The target was a CheW-like domain-containing protein from Pseudomonadota.

Target sequence: MSKRFNLREFQQSVLDRMQAQAAGGGSRVSTLGVQVGDESWLVDMADINEVMSPPPLTRVPLTKPWYCGVANVRGNLYSIVDISLYNGGAEIPHEGQSRVLLLGQKFAFNAGLLVSRVLGLRNATEWERTEQDGKVLLRDGSGQVWHKLEIAQLLQQPEFLQIGA

Starting minibinder: SSEEQKVIKGLLLKSSKNKYIMLFIILASLVEAVIKLIESGDKEKIKKAIEKFKKFIEKLLNILNPEQAKQFKFIYEVIEKVLEKEIEKLQ

A model of the two together, with the target as the first chain:
């Protein structure tokens, strides 16, 4: 018998961990681990409104390959971006384990980031951190390197808003 | 022309509200692509781009709610007029 994934239990466990860290006060950080191509990335949970399967897309003509197109998500139009292609990597398939991270409402951008798969919540507060040119790398206890996806910085990049080819 | 490009950008800016920010970004990107294409002077590329815009608008109207579709169609019609005018100048 195969185990069934229970999304509600996963969501509740994430909320429980966030609440436990808030009760402790101080430097609590909850981040979501995702796979982008063959790289591991961290994204702050506060920056994500929702994780979903890739929705049906309408391609926009004359746009760069990393701009996947637009989708209607519950009555709102979203731009979907392949974050691997944006960073110069390989194209992410739009089926299988791939997911779209819908950006939080605080950014006032209806955008979703296509990632290769979701790895789950990670507590990176004690990981070794290196910063270079505004880019953050973290090394976990096993020695694996993680990239930090800073959503606010991404949205400030001129290239991210220049989707025309 | 530079003045027509400013008019198009001004219309898109007036239509950009918070809940329509993604529509504004898409339309602004299409304006930039249209400007590049007009500057190329290649009539066949311009004609192909107009055809692609028409097909995209048809698809987009099927996925937008009626209010979004109405606003987008108005903006598209302005862009189409500008493209046709620029094609006539190349003849």
């Amino acid at each position: 018998m195969s185990k069934r994934f229970n999304l509600r239990e996963f969501q509740q466990s994430v909320l429980d961990r966030m609440q436990a860290q808030a009760a402790g006060g101080g430097s609590r950080v909850s981040t979501l681990g995702v796979q982008v191509g063959d790289e591991s990335w961290l994204v702050d949970m506060a920056d994500i409104n929702e994780v979903m399967s890739p929705p049906p897309l309408t391609r926009v003509p004359l746009t760069k390959p990393w701009y996947c197109g637009v989708a209607n998500v519950r009555g709102n139009l979203y731009s979907i971006v392949d974050i691997s292609l944006y960073n110069g990597g390989a194209e992410i398939p739009h089926e299988g384990q791939s997911r779209v991270l819908l950006l939080g409402q605080k950014f006032a951008f209806n955008a979703g980031l296509l990632v290769s798969r979701v790895l789950g919540l990670r507590n990176a507060t004690e990981w070794e951190r290196t910063e270079q040119d505004g880019k953050v790398l973290l090394r976990d206890g096993s020695g694996q390197v993680w990239h930090k996806l800073e959503i606010a910085q991404l949205l400030q990049q001129p290239e991210f808003l220049q989707i025309g080819a | 022309s530079s003045e027509e490009q400013k008019v198009i950008k001004g219309l898109l800016l007036k239509s950009s509200k918070n809940k329509y920010i993604m529509l504004f970004i898409i339309l602004a990107s299409l304006v930039e692509a249209v400007i590049k294409l007009i500057e190329s002077g290649d009539k066949e590329k311009i004609k192909k781009a107009i055809e692609k815009f028409k097909k995209f608008i048809e698809k987009l109207l099927n996925i937008l709610n009626p209010e979004q579709a109405k606003q987008f169609k108005f903006i598209y019609e302005v862009i189409e007029k500008v493209l046709e005018k620029e094609i006539e100048k190349l003849q």

Every structure here was computed, as was every verdict on whether a change helped binding, hurt it or left it alone; nothing was measured.

## Gln68 to Glu

The first mutant changed the binder's Gln68 to Glu, and the prediction hardly moved. In the fourth helix, glutamine had only grazed the target's Gly75 and Leu77, and glutamate grazed just Gly75. So marginal a contact apparently left room for a charge. The starting design remained the running best.

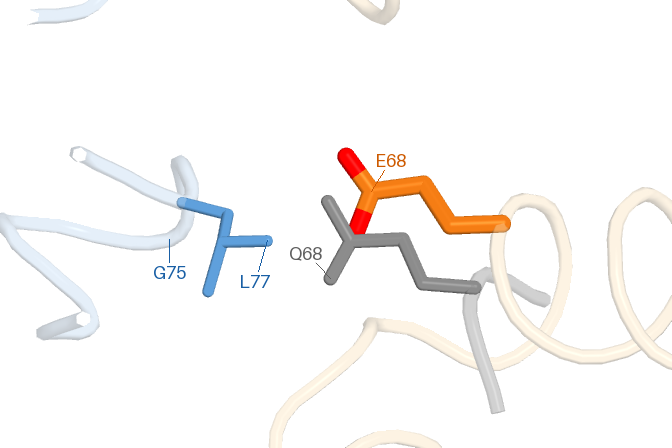
Gln68 to Glu beside the target's Gly75 and Leu77, with the old side chain gray, the new one orange and target residues blue. Only one of the repeated predictions is pictured each time, with dashes for its possible hydrogen bonds; the discussion ignores those that don't recur across predictions.

## Phe56 to Met

Changing Phe56 to Met, in the binder's third helix, brought a predicted loss. The ring had rested against Thr58, Val60 and Pro61 in a target loop, and without it the binder could not be placed with confidence. Methionine is hydrophobic too, but its flexible chain may be a poor stand-in for a broad, rigid face.

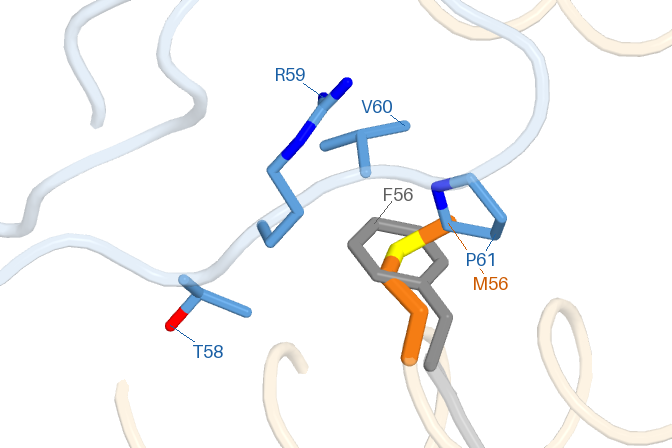
Phe56 to Met, with the target's Thr58, Arg59, Val60 and Pro61.

## Ser29 to Leu

Ser29 to Leu, in the second helix, came out behind in the prediction. Serine had lain against the target's Ile163, so a greasier side chain might seem a natural fit. Yet the mutant had no reliable pose, and no new contacts could be read. Perhaps this spot asked for something other than hydrophobic bulk.

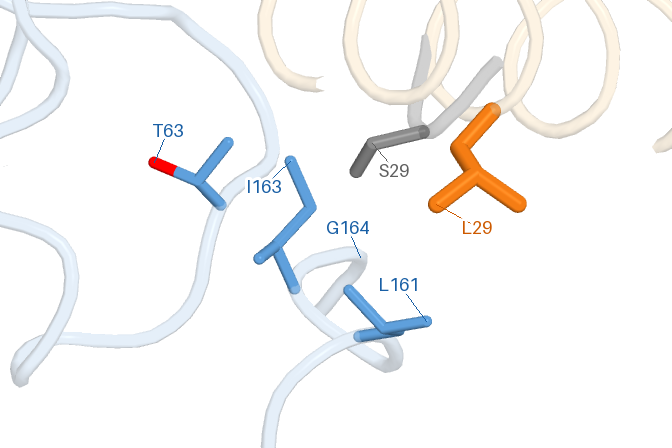
Ser29 to Leu among the target's Thr63, Leu161, Ile163 and Gly164.

## Met22 to Phe

With Met22 to Phe, also in the second helix, the ranking stayed about level. Methionine had touched the target's Ser79, Phe109 and Asn110. The ring kept Ser79 and Asn110 but let go of Phe109, while the binder's Leu60 picked up the target's Leu77. It looked like an even trade, and the substitution was not kept.

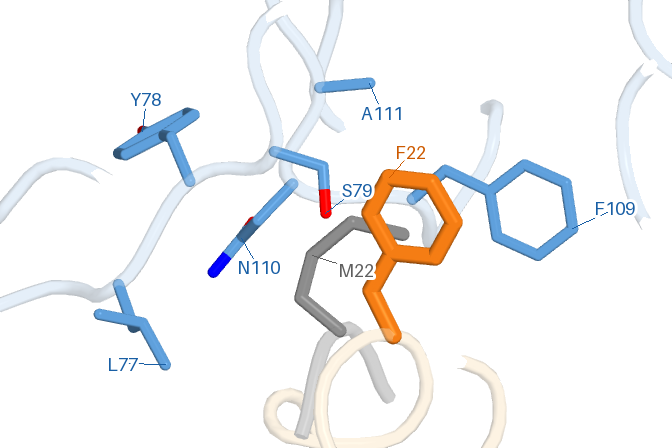
Met22 to Phe, with the target's Leu77, Tyr78, Ser79, Phe109, Asn110 and Ala111.

## Phe56 to Ile and Lys59 to Pro

Phe56 to Ile, together with Lys59 to Pro, ranked far lower. Both binder residues had leaned on the target's Thr58, with the ring also covering Val60 and Pro61, and now the docking became uncertain. Isoleucine offers no flat face, and proline tends to disrupt a helix. Either could have done the damage.

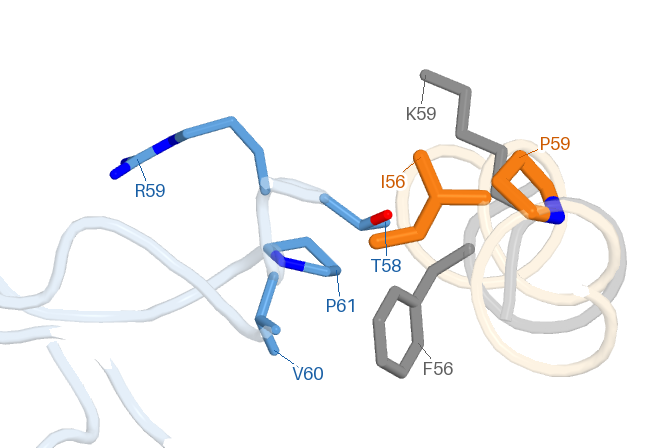
Phe56 to Ile and Lys59 to Pro, facing the target's Thr58 through Pro61.

## Phe56 to Leu

Next came Phe56 to Leu alone, and a predicted loss. The packing on the target's Thr58, Val60 and Pro61 again gave way to an unresolved pose. Leucine suits a helix well, so the likelier problem was the missing size and shape of the ring.

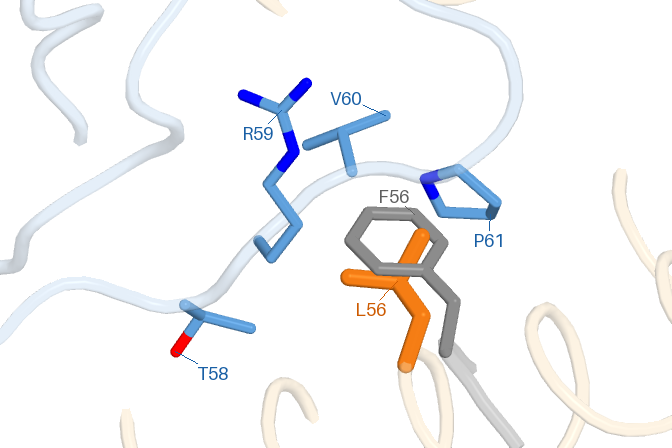
Phe56 to Leu, with the target's Thr58, Arg59, Val60 and Pro61.

## Ala33 to Asp and Lys36 to Val

Pairing Ala33 to Asp with Lys36 to Val put the mutant far behind in the prediction. In the second helix, alanine had sat against the target's Leu62, and lysine had brushed Ala165. No trustworthy pose remained. Burying a charge against leucine would be costly, but valine also favors helices less than lysine, and the effects could not be separated.

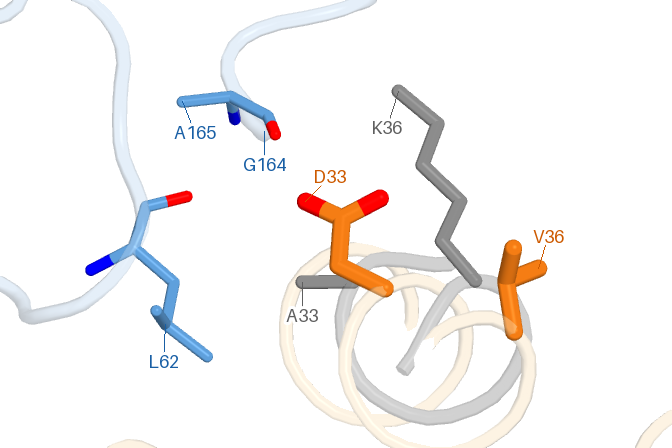
Ala33 to Asp and Lys36 to Val, laid onto the earlier design's pose near the target's Leu62, Gly164 and Ala165.

## Ala33 to Val

Ala33 to Val gave a predicted gain. Valine held on to the target's Leu62 and also reached Gly164, suggesting that there had been room for a little more nonpolar bulk.

The pose shifted as well. The binder's Ile21 met the target's Val14, Phe24 met Phe10, and Leu60 met Leu77, while the binder's Phe53 left Leu62. The benefit may therefore have been spread across the interface. This mutant became the running best.

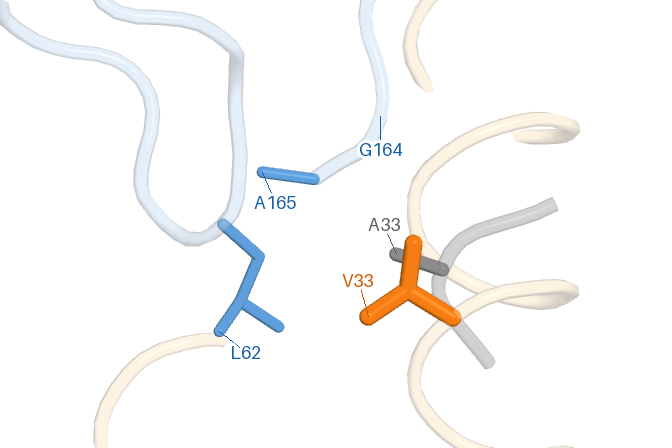
Ala33 to Val, with the old binder laid onto the new pose beside the target's Leu62, Gly164 and Ala165.

## Lys19 to Glu

On that background, Lys19 to Glu ranked higher. Early in the second helix, lysine had only skimmed the target's Asn76 and Asn110. Glutamate packed against the target's Leu77 and hydrogen-bonded to its backbone. A carboxylate can accept a bond from a backbone NH, which lysine cannot, and that plausibly explained the result.

The binder's Gln68 also gained a bond to the backbone of the target's Gly75, though the recent Ile21 and Leu60 contacts lapsed. Glu19 joined Val33 in the running best.

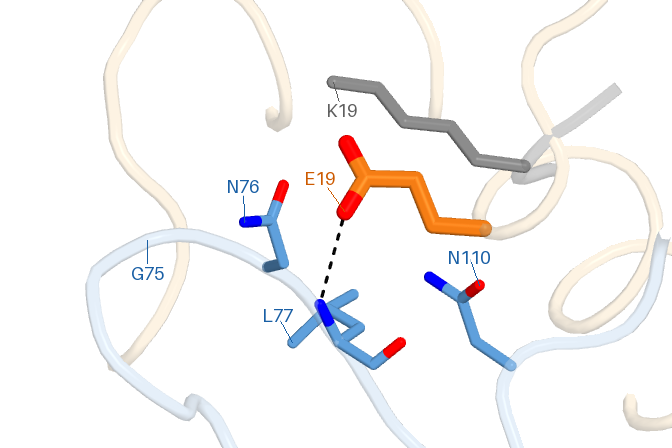
Lys19 to Glu, with the target's Gly75, Asn76, Leu77 and Asn110.

## Ser29 to Glu

Ser29 to Glu came out ahead in the prediction. Where serine had simply touched the target's Ile163, glutamate packed along Gln162 and Ile163 and hydrogen-bonded to Gln11 and to the backbone of Ile163 and Gly164. The binder's Ile21 and Ile25 also settled against the target's Val14, and Ile25 reached Leu161.

Exposed backbone needs polar partners, which may be why glutamate suited a site where leucine, in the starting design, had not. Glu29 was carried forward.

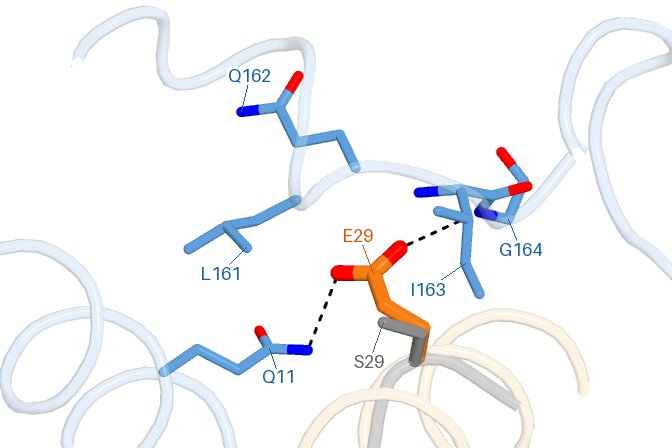
Ser29 to Glu, with the old binder laid onto the new pose near the target's Gln11 and Leu161 through Gly164.

## Lys85 to Asn

Lys85 to Asn made no real difference to the ranking. Neither side chain at this fourth-helix position kept a steady hold on the target. A salt bridge appeared elsewhere, between the binder's Glu29 and the target's Arg8, but brought no evident advantage, and the running best kept its lysine.

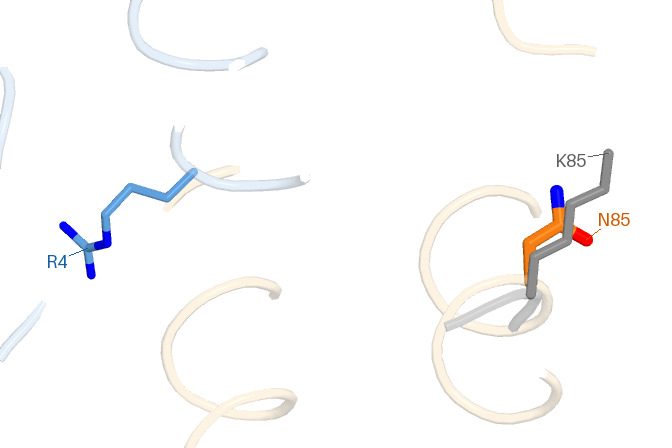
Lys85 to Asn, shown with the target's Arg4.

## Glu29 to Asp

Glu29 to Asp produced a large predicted loss. Glutamate had linked the target's Gln11 to the backbone of Ile163 and Gly164; with aspartate, no dependable pose emerged. The charge was identical and the side chain just one carbon shorter. Reach probably mattered, and aspartate's weaker taste for helices may have added to the cost.

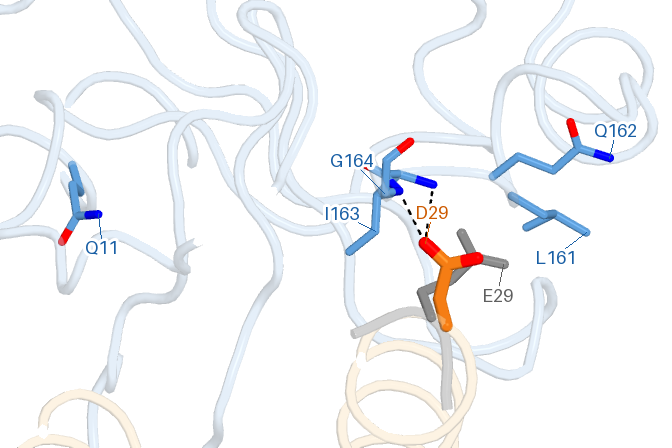
Glu29 to Asp, with the target's Gln11, Leu161, Gln162, Ile163 and Gly164.

## Phe56 to Leu in the running best

Phe56 to Leu, now alongside Glu19, Glu29 and Val33, ranked far lower. The ring had still been lying on the target's Thr58, Val60 and Pro61, and its removal once more left the binder's position in doubt. Evidently the contacts added elsewhere could not make up for it.

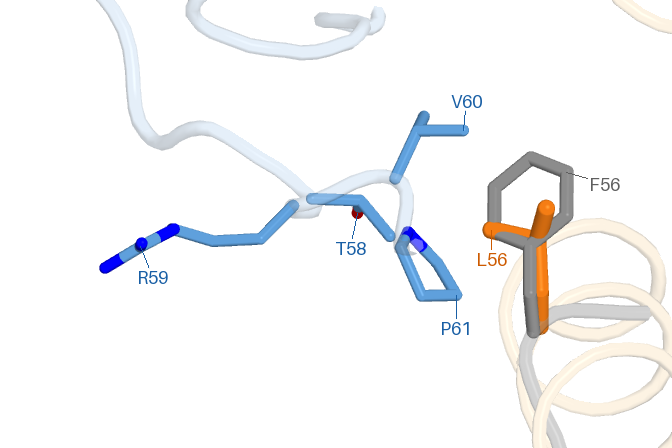
Phe56 to Leu against the target's loop from Thr58 to Pro61.

## Lys9 to Leu and Leu30 to Val

Lys9 to Leu combined with Leu30 to Val yielded a predicted gain. In the first helix, Leu9 touched the same target rings as lysine had, Phe5 and Phe10, but without bringing a charge near them. In the second, Val30 kept the target's Leu62 and gave up Val60.

The binder's Asn18, Leu23 and Ile25 also lost packing on the target's Phe109, Leu77 and Leu161, respectively. The contacts alone thus did not explain the gain. A better hydrophobic match at position 9 was plausible, but neither substitution was tested alone. Both entered the running best.

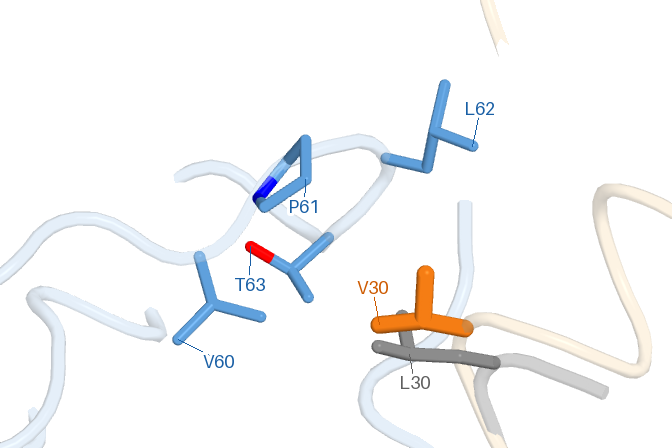
Leu30 to Val, with the target's Val60, Pro61, Leu62 and Thr63.

## Met22 to Gln

The mutant with Met22 to Gln fell behind in the prediction. By now methionine spanned the target's Leu77, Tyr78, Ser79, Phe109 and Asn110. Glutamine made hydrogen bonds to Ser79 and the Asn110 backbone and still touched Phe109, but lost Leu77 and Tyr78. The binder's Leu13 also came away from the target's Ser13, Val14 and Arg17.

Since phenylalanine had been tolerated earlier, the site seemed to value nonpolar coverage over extra hydrogen bonds.

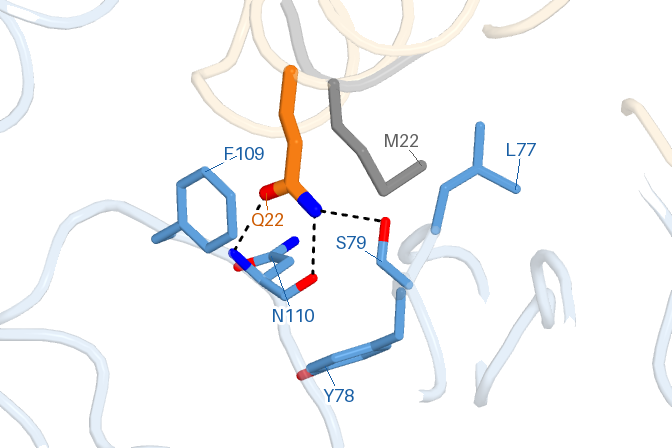
Met22 to Gln, with the target's Leu77, Tyr78, Ser79, Phe109 and Asn110.

## Leu23 to Val

For Leu23 to Val, the result was a predicted loss. Both side chains made only glancing contact with the target's Leu77, so the site itself offered little explanation. Elsewhere the binder's Leu60 gained Leu77, but Leu13, Ile25 and Gln68 lost their contacts with the target's Ser13, Phe10 and Asn72, respectively. The smaller, branched valine may have unsettled the second helix.

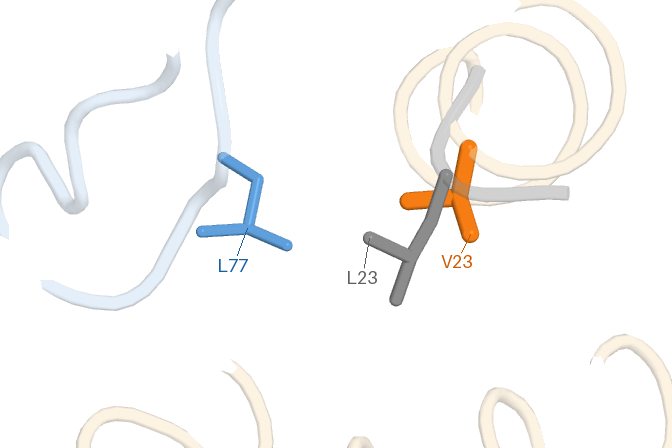
Leu23 to Val next to the target's Leu77.

## Leu37 to Arg and Gln68 to His

Leu37 to Arg with Gln68 to His came out far behind in the prediction. In the second helix, Leu37 had made no lasting target contact, and arginine merely brushed Leu62 and Ala165. Gln68 had been hydrogen-bonding to the target's Asn72 and Gly75 backbone, whereas histidine held nothing steadily.

The binder's Leu23 and Leu60 gained the target's Leu77, but Leu13 lost Ser13 and Val14, and Asn18 lost its bond to the Phe107 backbone. Losing glutamine's bonds could have hurt, as could arginine disturbing the binder's own packing; the pair left that open.

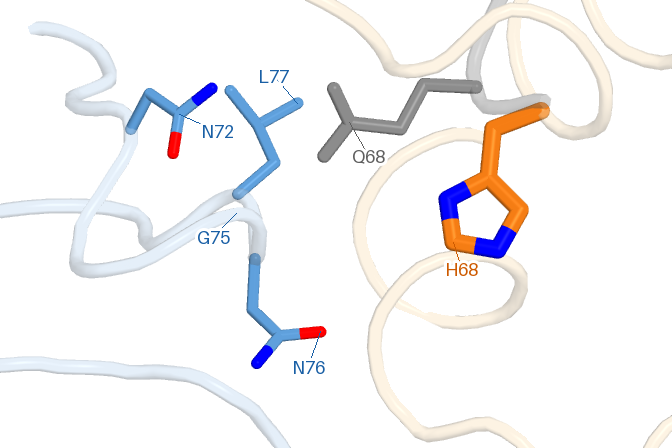
Gln68 to His, with the target's Asn72, Gly75, Asn76 and Leu77.

## What the target wanted

The best design overall carried Lys9 to Leu, Lys19 to Glu, Ser29 to Glu, Leu30 to Val and Ala33 to Val. It ranked far higher than the start, with a confidently predicted interface.

Final minibinder: SSEEQKVILGLLLKSSKNEYIMLFIILAEVVEVVIKLIESGDKEKIKKAIEKFKKFIEKLLNILNPEQAKQFKFIYEVIEKVLEKEIEKLQ

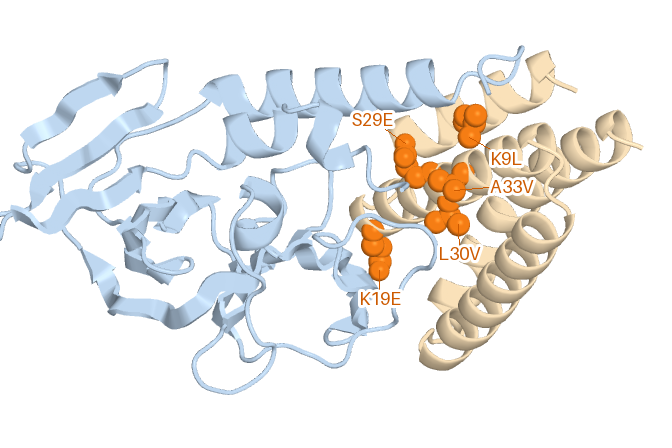
The whole final complex, with the target pale blue, the binder pale orange and side chains that differ from the start as orange spheres.

The predictions favored an aromatic ring at binder position 56, against the target's loop from Thr58 to Pro61, and a large nonpolar side chain at 22, over Leu77 to Ser79 and Phe109. Valine at 33 fitted between the target's Leu62 and Gly164. The binder's Leu9, Leu13, Ile21, Phe24 and Ile25 gathered around the target's Phe10, though their individual worth was not tested.

Polar side chains were favored where they could reach target backbone: glutamate at binder position 19 for Leu77, and glutamate at 29 for Gly164 and the Gln11 side chain. The binder's Gln68 came to bond with Asn72 and Gly75, but the case for it was less direct.

The predictions argued against methionine or leucine at 56, leucine or aspartate at 29, glutamine at 22 and valine at 23. Proline at 59, aspartate at 33 and arginine at 37 were suspect too, though each was seen only in a pair. Overall, the models favored close nonpolar packing, secured by carboxylates long enough to reach the target's backbone.